# Shaping a minibinder against an AMP-binding enzyme domain

The surface this binder covers is the exposed face of a beta sheet, along with a bit of adjoining loop, where hydrophobic and charged side chains lie side by side. It belongs to a bacterial AMP-binding enzyme C-terminal domain-containing protein, and the sequence may be just one domain of it.

Target sequence: MQLQVVEHQEPEISRTRDYLQTIHGVLNADVWTSGDKILARVEVNDWSILSDTDLRMACKKKLGAKLTPSLIMIERIIGERQRSAA

The starting design is a helical minibinder of 93 residues: SLNEIAQRVMQRAMQSPEEARRLIEEIFREVPLSEEVKRLIRGKAEEFLRVVKEFELDEGSKRKVHEFLFKGRLRAMTEEEERGFLNFLAERQ

Predicted complex (target, then binder):
């Protein structure tokens, strides 16, 4: 069975996903909603010192409180995965 | 597999936190697991239950948070411990 995630994503939260992916050290960001809350899972380089607080403050400053995730789960990726070659 | 273990814990947590805790303690009585593995499972289960409640997660969000909390972190479990755990779950179906 294959999970389908292609259904209508809110255009507003795609701005959050896109912004998170521009942050230095962020390899990938997945952003979605649960009710009225925005949630995120972010993969960062293992050398990154980014915290959930850092990412939320950046989102709040850039996008405003409405588009700032309530919860950001951070996974540090060990290895050589590079996003700059996209 | 360890993902199957995690899925059963998640299913119980959807019904009630007390039932999820009872299942975990029952597993700990029936399956020979090291204290390190038990502590890890308890910690992750409690964090999962807290996040589910605090953010009022829907089903899709529960799955994503569950996968985040339990992905790869149970590697401390030996092959024998994993087999005993899976046998326990199969008997309770």
């Amino acid at each position: 069975m294959q999970l389908q995630v292609v259904e209508h994503q809110e255009p507003e939260i795609s701005r959050t996903r896109d912004y998170l992916q521009t942050i230095h050290g962020v390899l990938n960001a997945d952003v979605w909603t649960s009710g009225d809350k925005i949630l995120a899972r972010v993969e960062v380089n293992d050398w990154s010192i980014l915290s959930d607080t850092d990412l939320r403050m950046a989102c709040k400053k850039k996008l405003g409180a409405k588009l700032t995730p309530s919860l950001i789960m951070i996974e540090r990726i060990i290895g050589e995965r590079q996003r700059s070659a996209a | 597999s360890l993902n199957e273990i995690a899925q059963r814990v998640m299913q119980r947590a959807m019904q009630s936190p007390e039932e999820a805790r009872r299942l975990i303690e029952e597993i700990f009585r029936e399956v020979p697991l090291s204290e390190e593995v038990k502590r890890l499972i308890r910690g992750k289960a409690e964090e999962f239950l807290r996040v589910v409640k605090e953010f009022e997660l829907d089903e899709g969000s529960k799955r994503k948070v569950h996968e985040f909390l339990f992905k790869g972190r149970l590697r401390a479990m030996t092959e024998e411990e994993e087999r005993g755990f899976l046998n326990f779950l199969a008997e309770r179906q």

Every structure and outcome here is a computer prediction, with no lab measurement behind it.

At the start, binder helix 3 lays V51 and F55 near the target's L71. In the following loop, D58 meets the target's S34. Helix 4 brings S61, K64, V65 and F68 across the sheet, from the target's D30 and W32 to its E75.

All mutations are in the binder. Each variant is built on, and compared with, the best design so far, called the working design.

## 1. E56T, L57I, K64H, F68Y

Together, these mutations are expected to reduce affinity sharply. Loop residues E56 and L57 only graze the target, but K64 forms a salt bridge with the target's D30, and F68 lies against its R41, M73, I74 and E75. Histidine is shorter than lysine and mostly uncharged, while tyrosine adds a polar hydroxyl. Either could hurt, but the variant has no reliable placement to inspect.

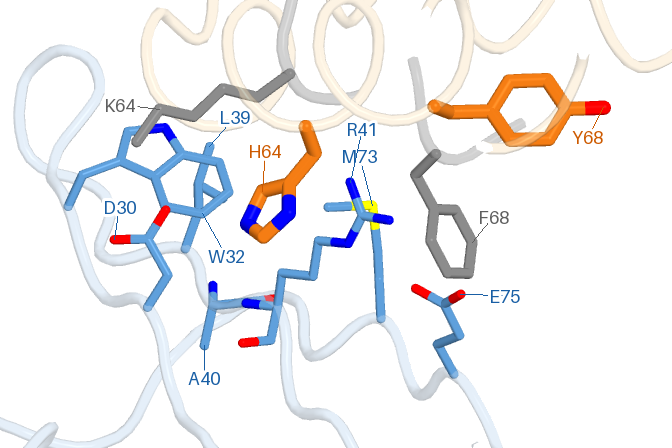
F68Y and K64H laid onto the earlier pose near target D30, W32, R41, M73 and E75, with old side chains gray, new ones orange and target residues blue. The close-ups each come from a single predicted structure, whose polar contacts are dashed; a bond that most other predictions lack is treated as absent in the text.

## 2. F68Q

This mutation is predicted to diminish binding. On helix 4, the phenylalanine ring covers the target's M73 and its neighbors. With glutamine there, the binder's position becomes uncertain, suggesting that a flexible amide is a poor substitute for a broad nonpolar face.

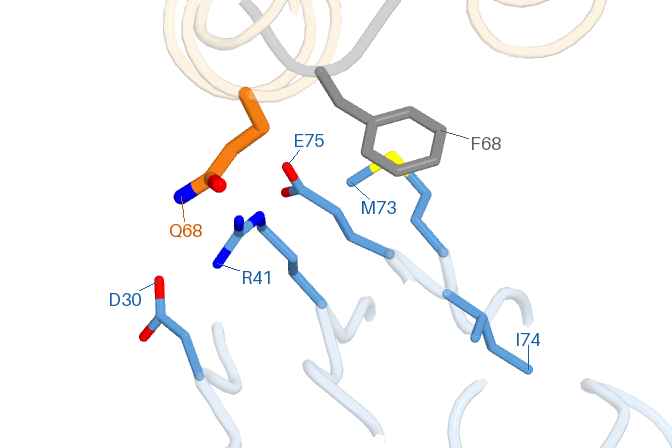
F68Q beside target R41, M73, I74 and E75.

## 3. L57F

A large drop in affinity is expected from L57F. The loop leucine only brushes the target's S34 and L39, so its contacts hardly explain why the variant finds no dependable pose. A rigid ring may crowd the interface or distort the loop.

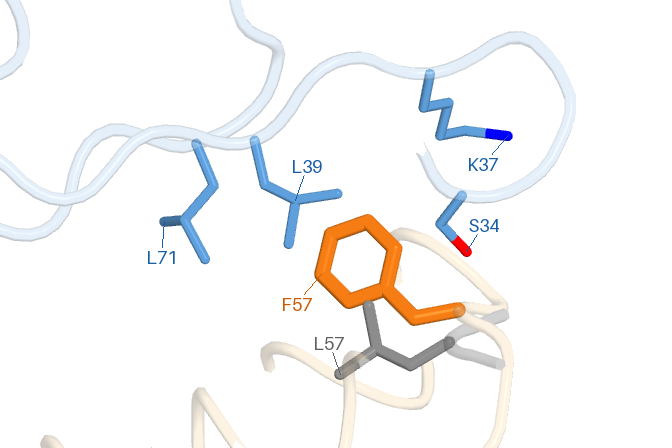
L57F near target S34, K37, L39 and L71.

## 4. R22P, F55H, K62R, K64Q

This set is predicted to diminish binding. R22 and K62 make no lasting target contact, though proline could disrupt helix 2. F55H puts a more polar ring by the target's K37, S70 and L71, and K64Q removes the charge that pairs with its D30. The complex becomes uncertain, and the blame cannot be divided.

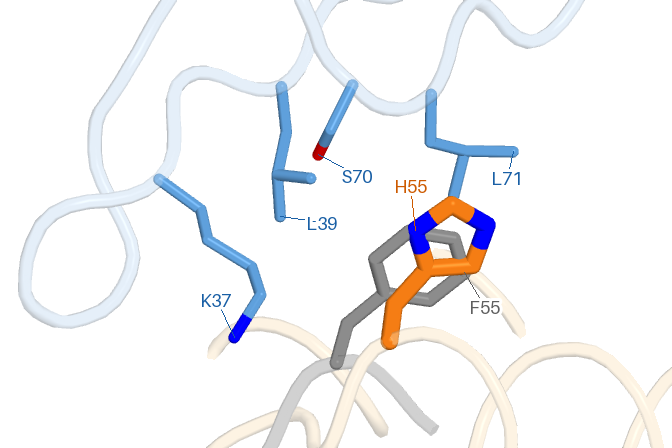
F55H near target K37, L39, S70 and L71.

## 5. E54D, E56M, V65R, F68Y

Affinity is expected to fall steeply with these mutations. The two glutamates are peripheral, whereas V65 and F68 both rest on the target's M73. Arginine brings bulk and charge to that nonpolar spot, a plausible but untested reason that no clear binding arrangement emerges.

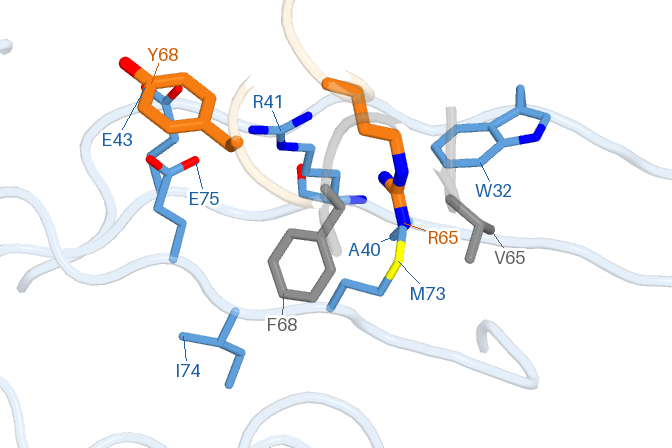
F68Y and V65R laid onto the earlier pose, near target W32, R41, M73 and E75.

## 6. F68K

Lysine at 68 is predicted to diminish binding greatly. It might seem a good partner for the target's E75, but it would also sit by the positive R41 and give up the ring's cover of M73. As with glutamine, the pose becomes unreliable, again pointing to a need for nonpolar surface.

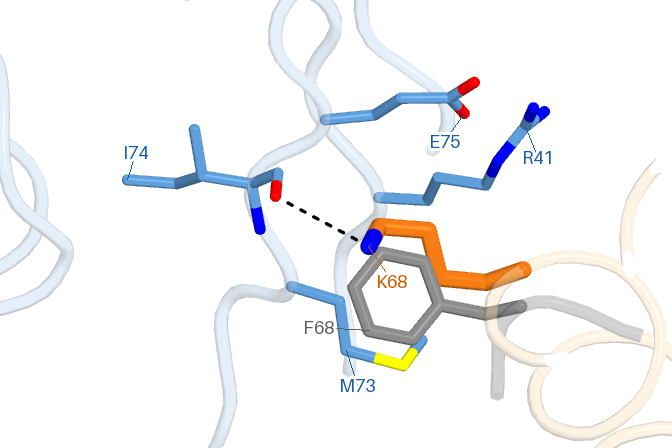
F68K beside target R41, M73, I74 and E75.

## 7. E54V, E56M, K64E, E67Q

These changes are expected to reduce affinity substantially, leaving the binder without a settled position. The three original glutamates make only glancing target contacts. K64E is the natural suspect, since it swaps a salt bridge for likely repulsion from the target's D30, but it is not tested alone.

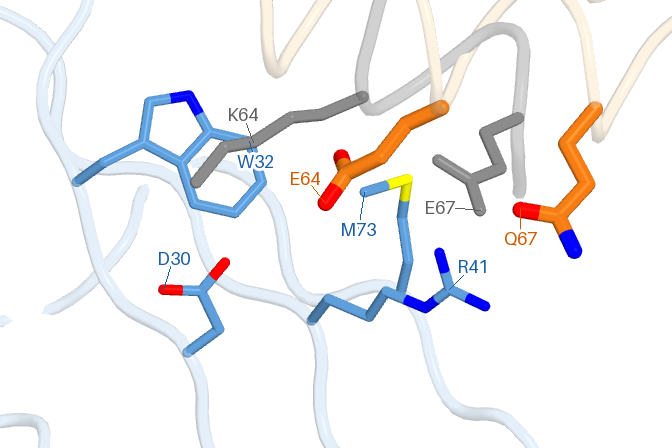
K64E and E67Q laid onto the earlier pose, near target D30, W32, R41 and M73.

## 8. F55I

Predicted binding is about the same with F55I. At the end of helix 3, isoleucine keeps the contact with the target's K37 but loses S70 and L71. Meanwhile, the binder's L57 settles against the target's L39, perhaps making up the difference. The ring appears dispensable here, but the working design keeps F55.

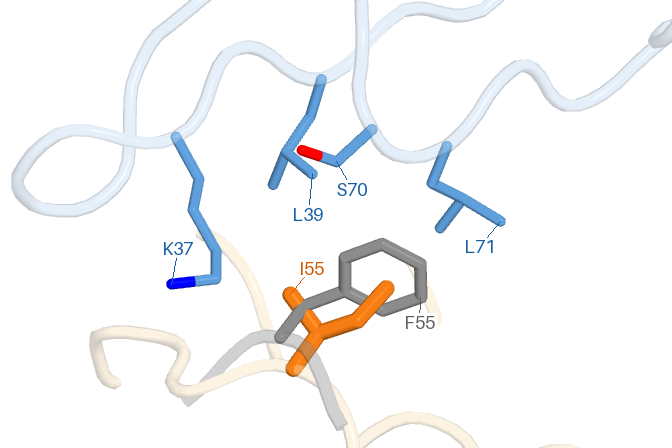
F55I near target K37, L39, S70 and L71.

## 9. L57Y, K64L, V65H, E67R

This combination is predicted to diminish binding severely, and no trustworthy pose remains. It puts another ring at 57, removes the partner of the target's D30, sets a polar side chain against its M73 and brings a positive charge near its R41. Any of these could contribute.

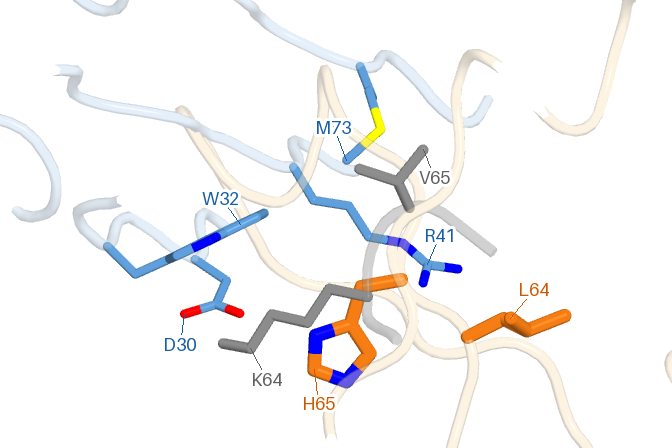
K64L and V65H laid onto the earlier pose, near target D30, W32, R41 and M73.

## 10. K71Q

K71Q is expected to enhance affinity. The binder's K71, on helix 4, has no steady target contact, while glutamine lightly touches the target's R41. That touch explains little by itself, but removing a positive charge near an arginine may ease repulsion. K71Q joins the working design.

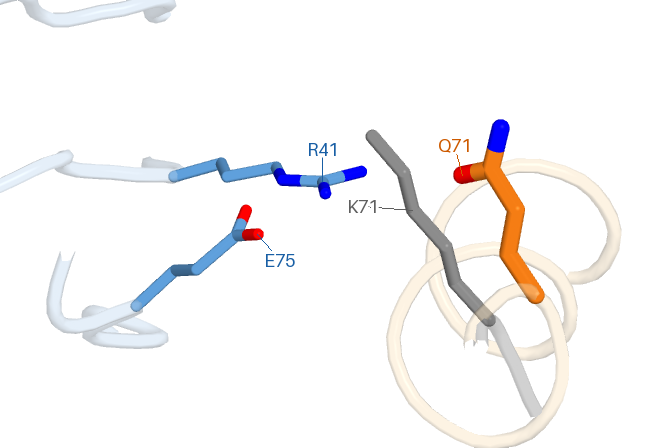
K71Q near target R41 and E75.

## 11. G72A

Adding this methyl group is predicted to diminish binding. Neither glycine nor alanine makes sustained target contact from this spot on helix 4, and the binder's S61 even gains a hydrogen bond to the target's S34. The contacts do not explain the loss.

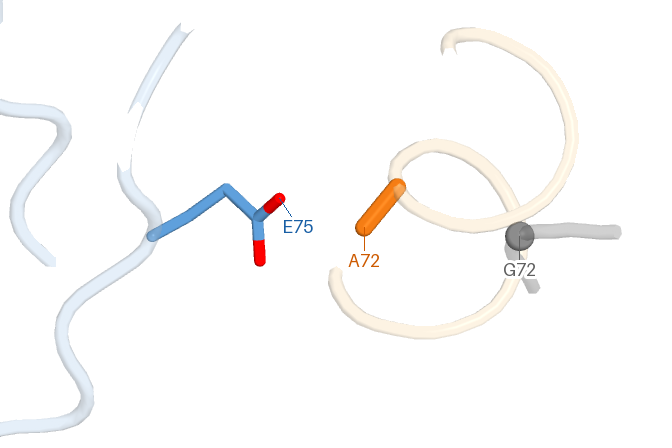
G72A near target E75.

## 12. F55Y, D58F, S61V, F68Q

A major reduction in affinity is expected here, with the binder's placement left in doubt. F55Y adds a hydroxyl near the target's L71, D58F puts a ring by its S34, and S61V removes the hydroxyl that can hydrogen-bond to its W32. F68Q was already unfavorable alone, so the other three are hard to judge.

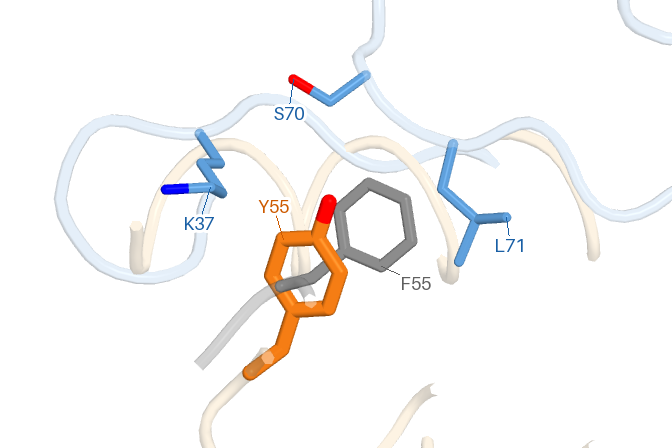
F55Y laid onto the earlier pose, near target K37, S70 and L71.

## 13. K64R

This swap is expected to leave affinity essentially unchanged. Like lysine, arginine forms a salt bridge with the target's D30 and leans on its W32. A long, positive side chain of either kind seems to serve, and the working design retains K64.

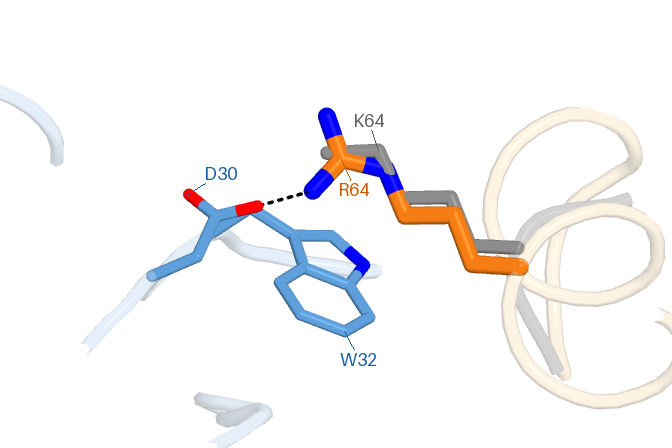
K64R beside target D30 and W32.

## 14. E56Q, L57K, S61G, V65A

These mutations are predicted to diminish binding strongly. L57K brings charge near the target's L39, S61G drops the side chain that bonds to its W32, and V65A shrinks the group resting on its M73. E56Q alters only a marginal contact. The losses may add up, though the pose is too uncertain to say.

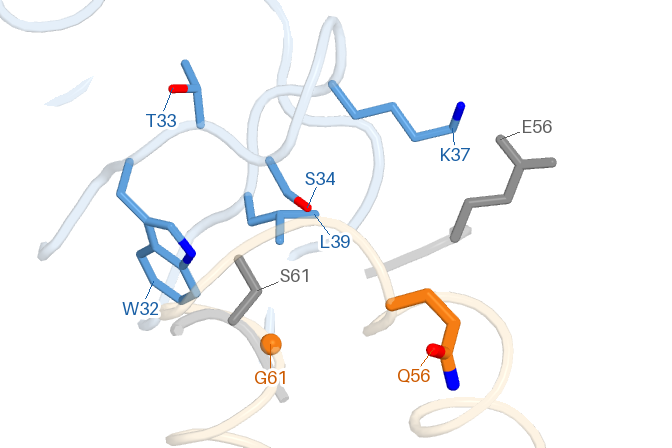
S61G and E56Q laid onto the earlier pose, near target W32, S34, K37 and L39.

## 15. L49R

Predicted affinity hardly moves with L49R. Neither side chain engages the target from this position on helix 3, which probably explains why so drastic a chemical change is tolerated. It is not carried forward.

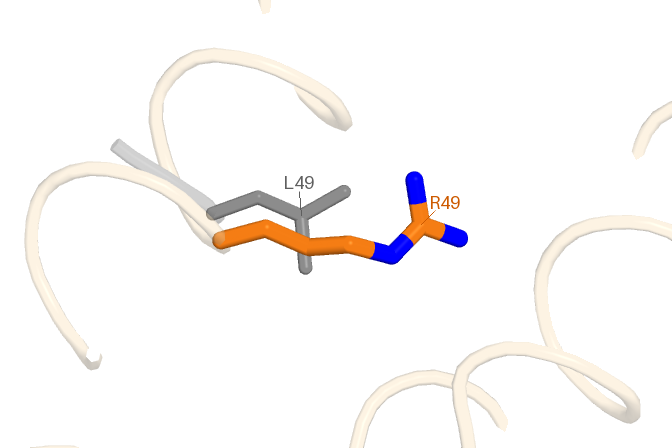
L49R, with no target residue close enough to be drawn.

## 16. E25D, G60D, K64R, V65I

This group is predicted to boost binding greatly. On helix 4, I65 reaches the target's W32 as well as M73, extending valine's nonpolar contact. R64 keeps the D30 salt bridge and the W32 contact, and adds a backbone hydrogen bond with the target's R41. D60 skims W32, while position 25 stays out of the interface.

The whole binder also shifts. Its D58 loosens against the target's S34, but helix 3 engages more fully: K44 forms a salt bridge with the target's E75, E47 lies against M73, and V51 nestles against L71 and M73.

K64R alone was neutral, so the gain probably needs at least one of the other changes. V65I is an appealing candidate, but no variant isolates it. All four enter the working design.

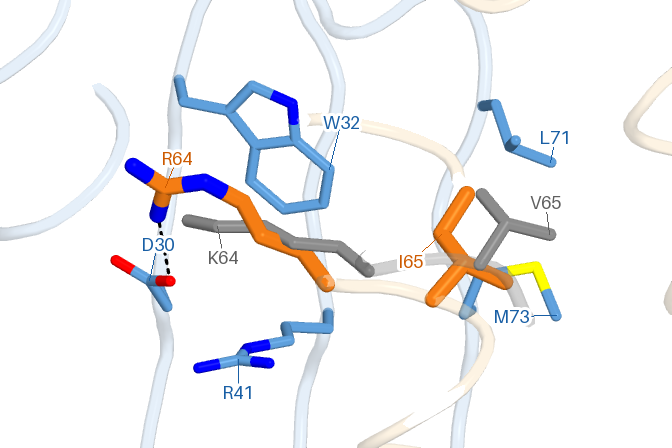
K64R and V65I near target D30, W32, R41, L71 and M73.

## 17. V51I

One extra carbon at 51 is expected to reduce affinity sharply. Valine touches both L71 and M73 of the target, but isoleucine keeps only L71, and the pose shifts. The binder loses K44's salt bridge, E47's contact with M73 and S61's packing against W32. New hydrogen bonds from its Q71 to the target's R41 and E75 apparently cannot compensate. The site may be too tight for the larger side chain, and V51 stays.

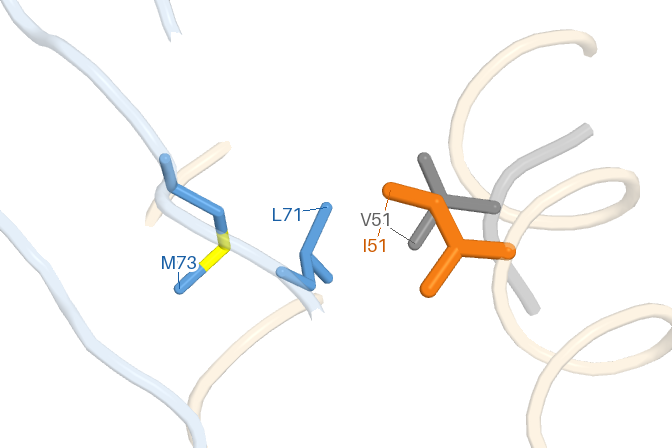
V51I beside target L71 and M73.

## 18. D58Y, R64I, F68W, R75Y

Binding is predicted to diminish drastically with this set, which yields no convincing pose. R64I removes the charge facing the target's D30, and F68W enlarges a ring already surrounded by target residues. Tyrosines replace the binder's D58, near the target's S34, and its R75, which rests on the target's I77. Lost charge pairing and crowding are both plausible causes.

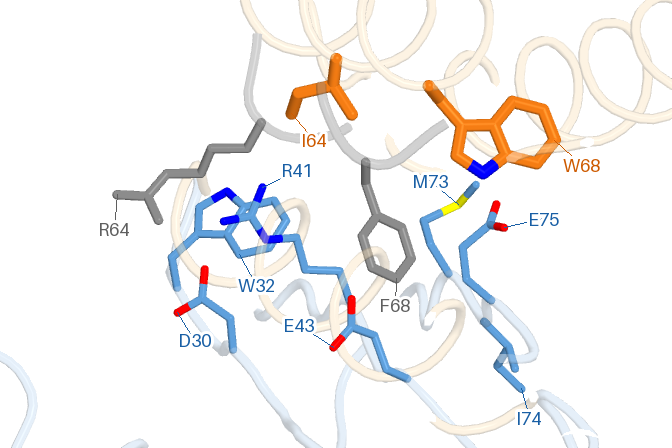
F68W and R64I laid onto the earlier pose, near target D30, W32, R41, M73 and E75.

## The final design

The best design overall is variant 16, carrying E25D, G60D, K64R, V65I and K71Q. Its interface is confidently modelled, and it is predicted to bind far more strongly than the start.

Final sequence: SLNEIAQRVMQRAMQSPEEARRLIDEIFREVPLSEEVKRLIRGKAEEFLRVVKEFELDEDSKRRIHEFLFQGRLRAMTEEEERGFLNFLAERQ

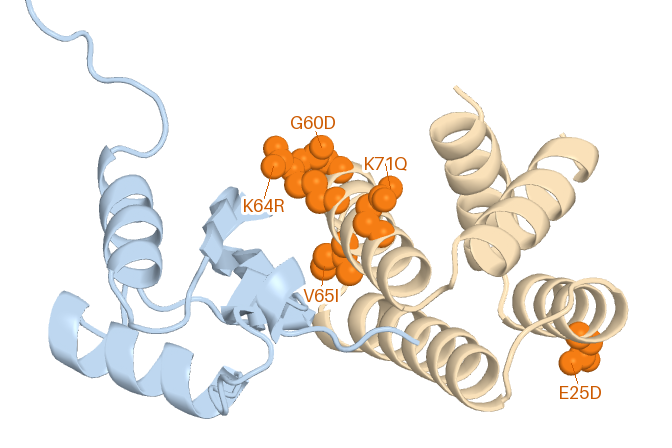
The final complex, with the target pale blue, the binder pale orange and side chains that differ from the start as orange spheres.

## What this target wants from a binder

The predictions favor a closely fitted nonpolar core over the target's W32, L71 and M73. The binder supplies it with phenylalanine at 68, valine at 51 and isoleucine at 65, supported by L69. Nearby, leucine suits position 57 against the target's L39, and 55 accepts phenylalanine or isoleucine.

Around that core, they favor complementary charges: arginine or lysine at binder position 64 for the target's D30, K44 for its E75, and E67 for its R41. The binder's S61 hydrogen-bonds to W32, and neutral glutamine is preferred to lysine at binder position 71. The case for 44, 61, 67 and 69 rests mainly on modelled contacts, since none is changed alone.

The predictions argue against glutamine or lysine at 68, and against added bulk at 51, 57 or 72, where even modest enlargements fare poorly. Every variant that takes the positive charge from 64 also does worse, though always with other mutations alongside it.